Designing a minibinder against an Actinomycetota methyltransferase domain

An exposed beta-strand edge poses a double chemical problem. Its backbone amides and carbonyls need precisely placed hydrogen-bond partners, while the nonpolar side chains around it need a complementary surface to shield them from water. The target here, a methyltransferase domain-containing protein from Actinomycetota, presents such an edge between helices. The binding effects described below, like the structures behind them, are computed predictions and have not been measured.

Target sequence: MAETEGTRTFAVAGTTYDSFMGRYSVPLAALFADAAGVTTGRQAVDVGCGPGALTTVLVERLGADAVLACDPSPSFVQECSARLPGVAVREGRAEELPFADDVADLALAQLVLHFVSDAHRAAQEMARVVRPGGTVAACVWDFANGM

Starting minibinder, 78 residues: MLIKYDPKEHTWTIYFNDDDDVDSDDVDLYDNVLTIKGIKLGGKYPLYVVELDFKGKASEYGINLFVRVLKIIMGLEN

Here is the predicted structure of the unmutated complex.
Amino acid sequence: MAETEGTRTFAVAGTTYDSFMGRYSVPLAALFADAAGVTTGRQAVDVGCGPGALTTVLVERLGADAVLACDPSPSFVQECSARLPGVAVREGRAEELPFADDVADLALAQLVLHFVSDAHRAAQEMARVVRPGGTVAACVWDFANGM
Amino acid sequence: MLIKYDPKEHTWTIYFNDDDDVDSDDVDLYDNVLTIKGIKLGGKYPLYVVELDFKGKASEYGINLFVRVLKIIMGLEN
Repeated sequence: MAETEGTRTFAVAGTTYDSFMGRYSVPLAALFADAAGVTTGRQAVDVGCGPGALTTVLVERLGADAVLACDPSPSFVQECSARLPGVAVREGRAEELPFADDVADLALAQLVLHFVSDAHRAAQEMARVVRPGGTVAACVWDFANGM
Repeated sequence: MLIKYDPKEHTWTIYFNDDDDVDSDDVDLYDNVLTIKGIKLGGKYPLYVVELDFKGKASEYGINLFVRVLKIIMGLEN
């Protein structure tokens, strides 16, 4: 398994995974939220929330009752829920979001779409949960230019 | 459409022309251009945000655009 940053496949190393991802995930989450137009009065879905880095930023900006989150990992769902007790955090895949149509103004996927089996289906789900006039946004690694 | 990357500005730019069948009622574009700037982390720009604002309910065109741009940046399409 990979223990450092680099071009190799990133692998989870138990409890140290959150320490590595936390170093970058929290600064990234604020910048991603800015780019996606996360402003007071909007409601957001955090797609693939992990331990809650982006979820925390969303709660700070919108309030817990305006934030929905999901992750396919039950342990991440439990961790995110414990961190942010006012947020509805549910188990679900990006290709089948556990939310109704038109529940949010924003659907955000931070570093998630690399790992989904069907990106088109995931995008359809993000669009489904967003109201007319809303926003979809994803943050991805740029592998086209060889980083 | 024409897709360019500027390594000095850390920017992906997508230029649409009249023949690209861009649904202006669906996706809010400035001057028929979608600009995607890199996010600076630790002195580098490894990450990009694709963000689409819809004027109404997202159409299949808007969903396909979102996916195609993401796949190009992720190195999965040209």

The binder's fourth strand pairs with the target edge, with backbone hydrogen bonds running from binder Y48, V50, L52 and F54 to target V140, A138, V136 and G134. Side chains on one face of this strand meet the target helix bearing L28 and F32. On the other face, the binder's helix lies against the target helix bearing H120 and A123. Each variant is made from the current lead, the best design so far, and is compared with it. Edits are always to the binder.

1. The edits E60->I and I63->E alter the binder helix, where E60 hydrogen-bonds to target Q124 and I63 rests against target H120, A123, Q124 and A127. The variant scores far below the starting design, which remains the current lead. No reliable binding arrangement emerges, so new contacts cannot be assigned. Burying a carboxylate in place of isoleucine is a plausible cost, although the two edits cannot be separated.

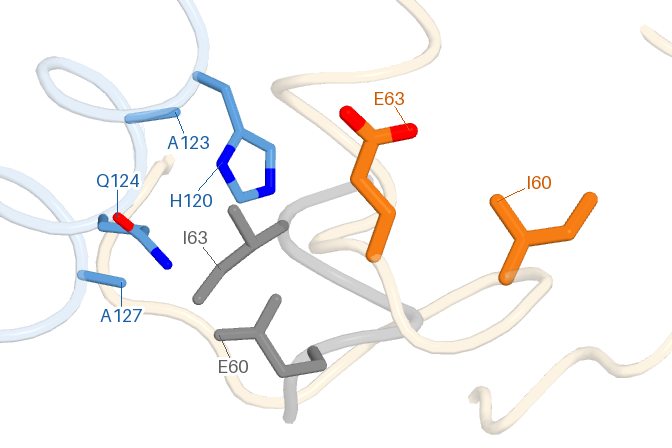
E60->I and I63->E are overlaid on the earlier design's pose, with old side chains gray, new ones orange, and target H120, A123, Q124 and A127 blue. Only one of the repeated predictions is pictured each time, with dashes for its possible hydrogen bonds; some don't hold up in repeat predictions, and the text doesn't count them.

2. Y5->Q replaces a tyrosine touching target N145, and L47->S replaces a strand leucine lying against target L28, C139 and W141. Predicted affinity falls, and the edits are dropped. Q5 makes no lasting contact, S47 only grazes the leucine's former partners, and binder W12 loses its hydrogen bond to target D142. Serine is probably too small and polar to cover this hydrophobic patch, though losing the tyrosine may contribute.

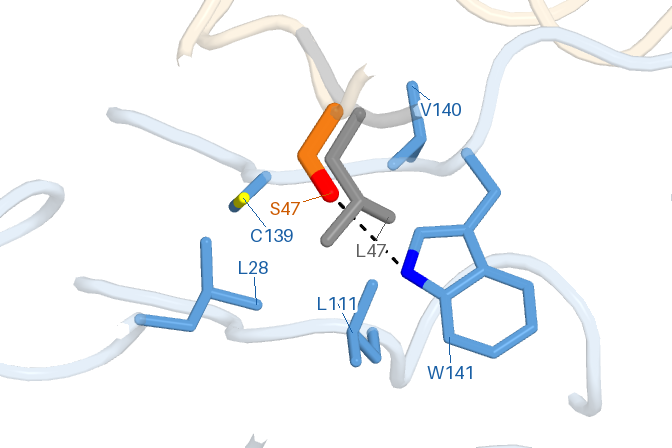
L47->S is shown with target L28, L111, C139, V140 and W141.

3. This variant combines L52->F with I73->V. Binder L52 pairs with the backbone of target V136, while I73 contacts target V140 and D142 and forms backbone hydrogen bonds with F143 and A144. Predicted affinity is about the same, so the current lead stays. F52 keeps the strand pairing, which depends on main-chain atoms. The shorter V73 only brushes target V140 and D142, suggesting that close contact there is dispensable or that the phenylalanine compensates.

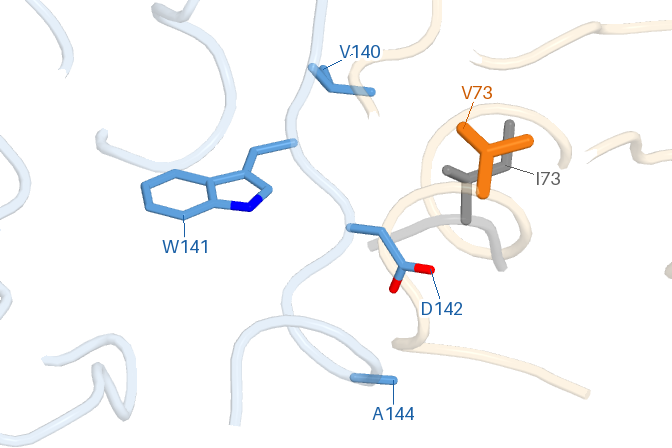
I73->V is shown beside target V140, W141, D142 and A144.

4. E51->D shortens a strand residue lying across target A36, T135 and A137, and L70->N replaces a helix leucine touching target A138 and V140. Predicted affinity falls sharply, and neither edit is kept. The binder can no longer be placed with confidence. Asparagine would put a polar amide against nonpolar side chains, and aspartate offers less hydrocarbon than glutamate, so either could be responsible.

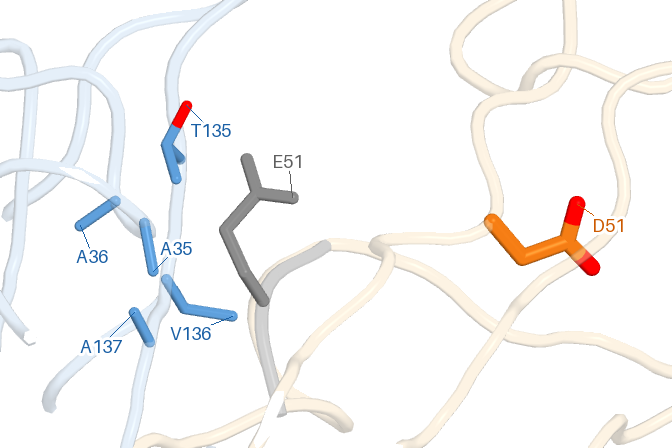
E51->D is overlaid on the earlier design's pose near target A35, A36, T135 and A137.

5. The next edits are I39->V, in a loop touching target L28 and L31, and F66->E, at a helix position surrounded by target A123, M126, V136, A137 and A138. The variant scores far below the current lead and is set aside. Its modelled complex is too uncertain to interpret. Exchanging an aromatic ring for a charge in a hydrophobic groove seems the likelier cause, since the loop edit is conservative.

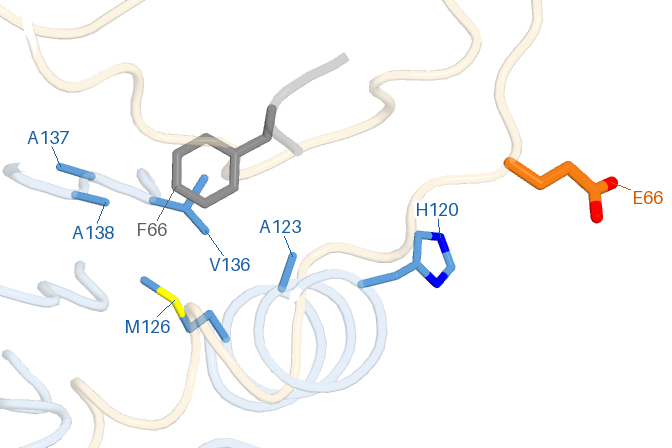
F66->E is overlaid on the earlier design's pose among target A123, M126, V136, A137 and A138.

6. V49->Q and E51->W change the same face of the pairing strand. Binder V49 touches target F32, A35 and C139, and binder E51 touches target A36, T135 and A137. Predicted affinity is lower, leaving the current lead in place. Q49 retains target F32 and A35 but loses C139, while W51 reaches only target A137. Both side chains grow yet engage less of the target, which suggests a poor match in shape.

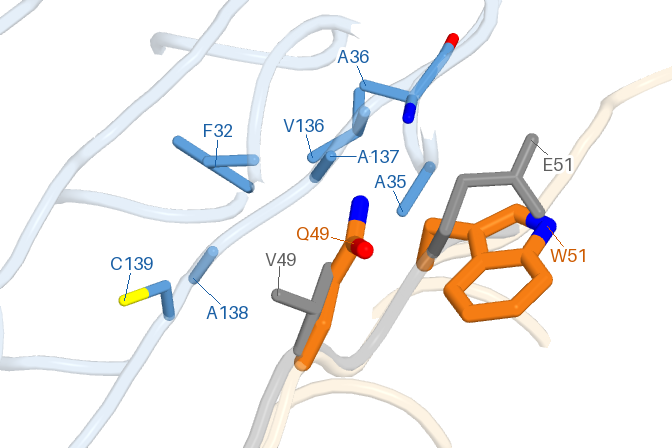
V49->Q and E51->W are shown with target F32, A35, A36, A137 and C139.

7. I39->R replaces the loop isoleucine next to target L28 and L31, and F66->Y adds a hydroxyl to the ring between target A123 and V136. Predicted affinity falls steeply, and both edits are discarded. R39 merely skims target A35. Y66 hydrogen-bonds to the backbone of target A138 but gives up M126 and A137. The new bond apparently cannot repay the nonpolar packing lost at one or both positions.

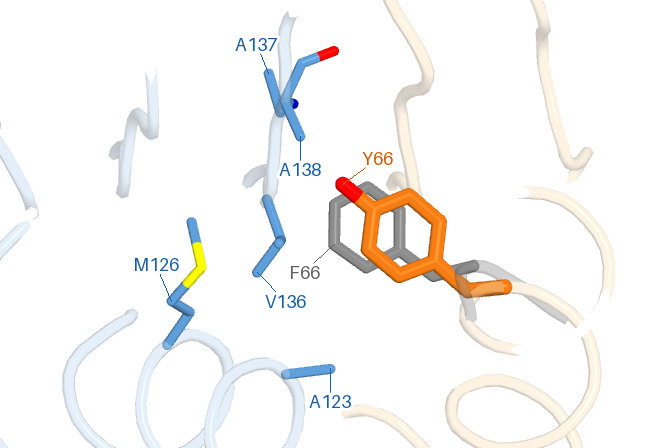
F66->Y is shown among target A123, M126, V136, A137 and A138.

8. E51->R reverses the charge lying over target A36, T135 and A137, while I63->A trims the side chain facing target H120, A123, Q124 and A127. The variant scores roughly level with the current lead and is not adopted. R51 keeps the earlier contacts and hydrogen-bonds to the backbone of target A35, but approaches the like charge of target R42. A63 touches only target A123 and Q124, and binder E60 loses its bond to Q124. Gains and losses may cancel.

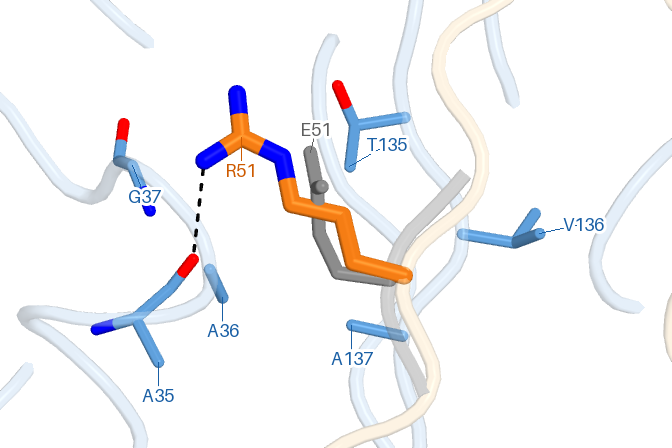
E51->R is shown with target A35, A36, G37, T135 and A137.

9. F54->Y and K55->Q sit at the end of the pairing strand. Binder F54 bonds to the backbone of target G134 and touches V136, while binder K55 scarcely reaches target G133. Predicted affinity falls, so the current lead is retained. Both new residues form backbone hydrogen bonds with target G133, but binder I39 loses target L28 and binder V49 loses target C139. The local contacts do not explain the decline, though a small shift of the binder might.

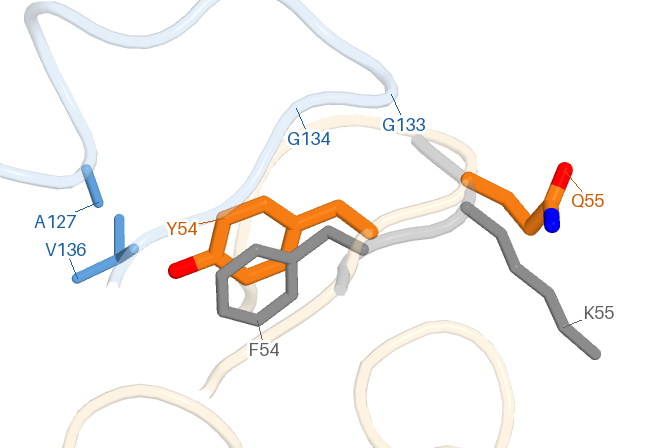
F54->Y and K55->Q are shown near target A127, G133, G134 and V136.

10. E51->K places lysine where glutamate covers target A36, T135 and A137, and I63->F places a ring where isoleucine meets target H120, A123, Q124 and A127. Predicted affinity rises, and this variant becomes the current lead. K51 preserves the packing and donates a hydrogen bond to the backbone of target A35, while F63 lies against target H120, A123 and Q124. Lysine may supply the bond that arginine made with less repulsion from target R42, but the ring could equally account for the gain.

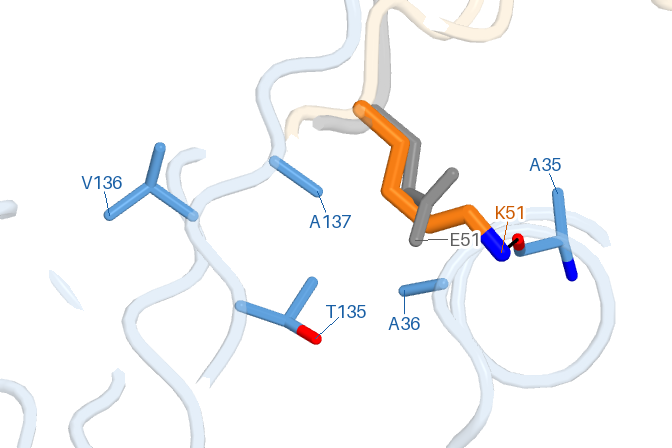
E51->K is shown with target A35, A36, T135, V136 and A137.

11. F63->W enlarges the ring touching target H120, A123 and Q124, and F66->L removes the ring that now contacts target A123, V136 and A137. Predicted affinity is much lower, and both phenylalanines stay. W63 trades target H120 for A127, L66 loses target A137, and binder K51 loses its bond to target A35. The bulky indole may displace the binder helix, perhaps in combination with the smaller residue at 66.

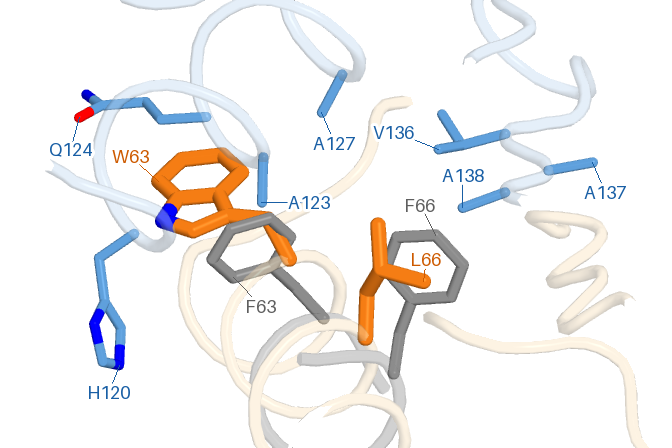
F63->W and F66->L are shown with target H120, A123, Q124, A127, V136 and A137.

12. L47->P and L52->M both alter the pairing strand, where L47 touches target L28 and W141, and L52 both contacts and hydrogen-bonds to target V136. The variant scores far below the current lead and is dropped. P47 keeps the leucine's partners and adds target C139, whereas M52 keeps only the backbone bond. Neighbouring binder P46 loses its backbone bond to target D142, suggesting that proline's constrained ring distorts the start of the strand, although methionine may share the cost.

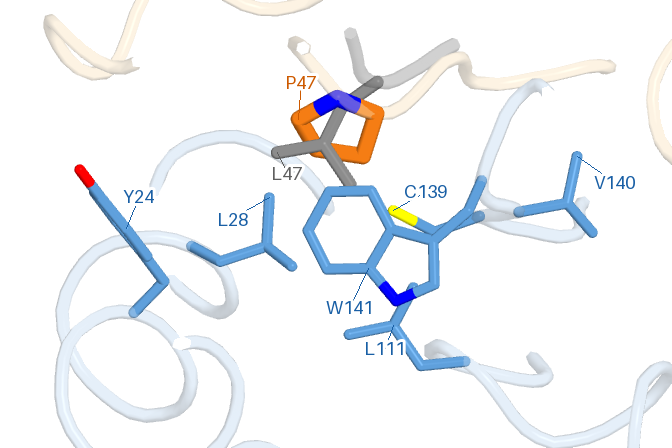
L47->P is shown among target Y24, L28, L111, C139 and W141.

13. L47->I moves the branch point of the side chain against target L28 and W141, and V67->I lengthens a helix residue touching target H120. Predicted affinity falls a long way, and the current lead stands. Yet I47 adds target L111 and C139, and I67 adds target A119 and A123. These contacts do not explain the result. Losses elsewhere, including that between binder V49 and target C139, hint that accommodating the new shapes disturbs the wider fit.

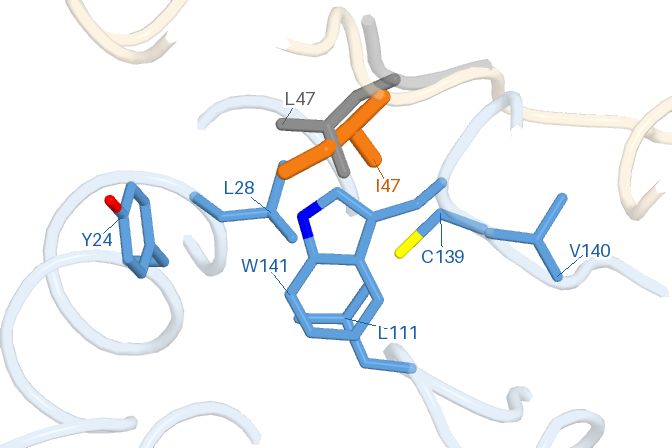
L47->I is shown with target Y24, L28, L111, C139 and W141.

14. L29->D changes a binder loop residue with no persistent target contact, and K71->L changes a helix residue at the fringe of target A119 and H120. The variant scores above the current lead and replaces it, carrying K51 and F63 along. D29 remains free of the target and L71 remains marginal, so direct contacts offer no explanation. Elsewhere, binder L47, K57 and F63 gain target L111, R128 and A127, respectively, while binder L41 and Y45 lose contacts. The benefit may come from a subtle repositioning.

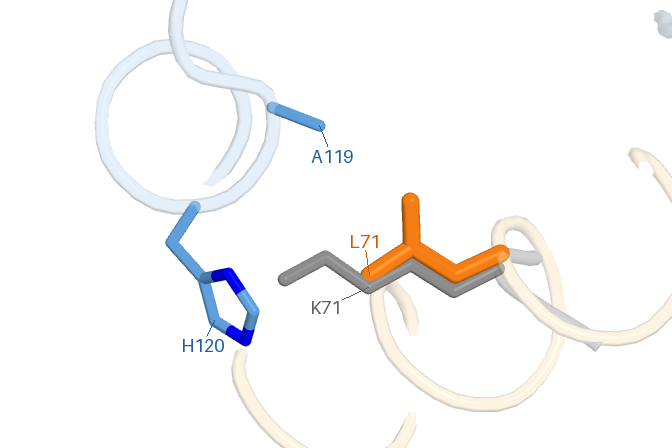
K71->L is shown beside target A119 and H120.

15. Y48->T replaces a residue that pairs with target V140 and leans on D142, while F66->L replaces the ring against target A123, V136 and A137. Predicted affinity is essentially unchanged, and the edits are not carried forward. T48 keeps the backbone pairing and hydrogen-bonds to target D142, while L66 touches only target V136. The new bond may offset reduced packing. Leucine at 66 is tolerated in this setting, so it may not be the sole cause of the fall in variant 11.

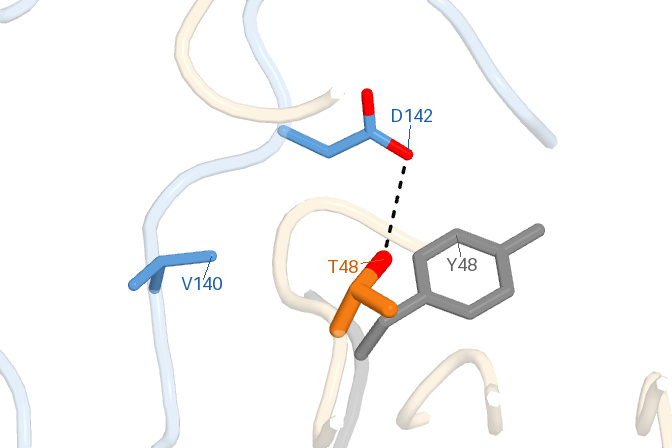
Y48->T is shown with target V140 and D142.

16. V49->H alters the strand residue facing target F32, A35 and C139, and V67->S alters the helix residue now touching target A119, H120 and A123. The variant scores about even with the current lead, which is kept. H49 retains the valine's partners and adds target L31. S67 hydrogen-bonds to target H120, while binder L71 settles against target A119 and H120. These polar residues are probably tolerated because they preserve packing or replace it with a hydrogen bond.

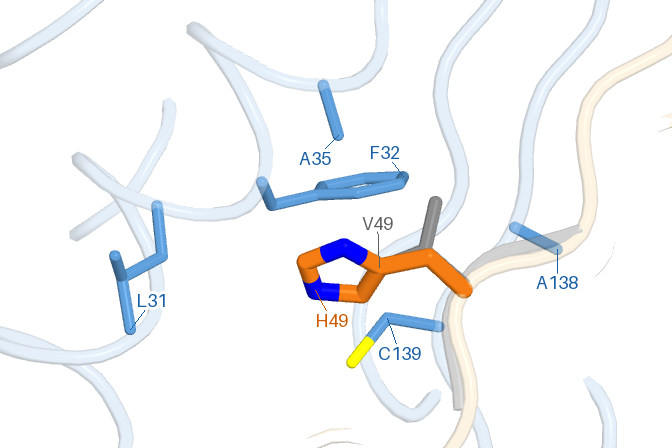
V49->H is shown among target L31, F32, A35, A138 and C139.

The best design overall is variant 14, which carries L29->D, E51->K, I63->F and K71->L. Its predicted affinity is far higher than that of the starting design, and its interface is modelled with confidence.

Final sequence: MLIKYDPKEHTWTIYFNDDDDVDSDDVDDYDNVLTIKGIKLGGKYPLYVVKLDFKGKASEYGFNLFVRVLLIIMGLEN

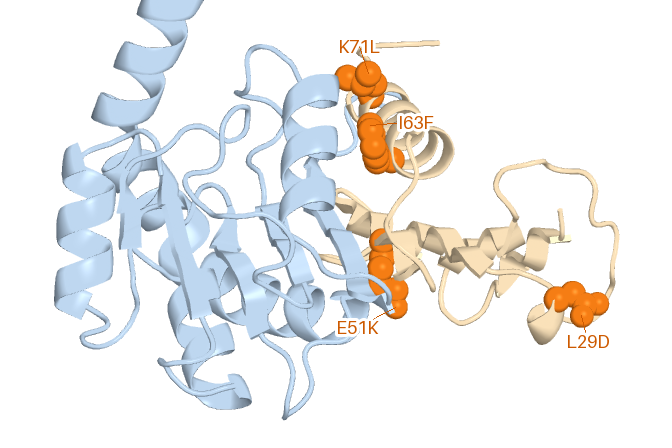
The whole final complex is shown with the target pale blue, the binder pale orange, and side chains that differ from the start as orange spheres.

For this target, the predictions favor a binder that extends the sheet, with backbone hydrogen bonds from binder residues 46 to 56 running along the target from D142 to G133. On that strand they favor leucine at 47 against target L28, L111 and W141, valine or histidine at 49 against target F32, and lysine at 51 reaching the backbone of target A35. Binder D53 bonds to target T135 and binder K57 forms a salt bridge with target D102, though no edit tests either.

On the binder helix, the favored face is mostly nonpolar: phenylalanine at 63 against target Q124 and A127, phenylalanine or possibly leucine at 66 over target V136, and L70, I73 and M74 around target V140. Binder positions 48 and 67 can accept small hydroxyl side chains that find hydrogen-bond partners.

Because the edits come in pairs, each single-position preference is an inference. With that limit, the predictions argue against acidic residues at 63 or 66, tryptophan at 51 or 63, tyrosine at 66, aspartate at 51, asparagine at 70, and serine, proline or even isoleucine at 47. They favor side chains that fit the nonpolar surfaces while leaving the strand pairing intact.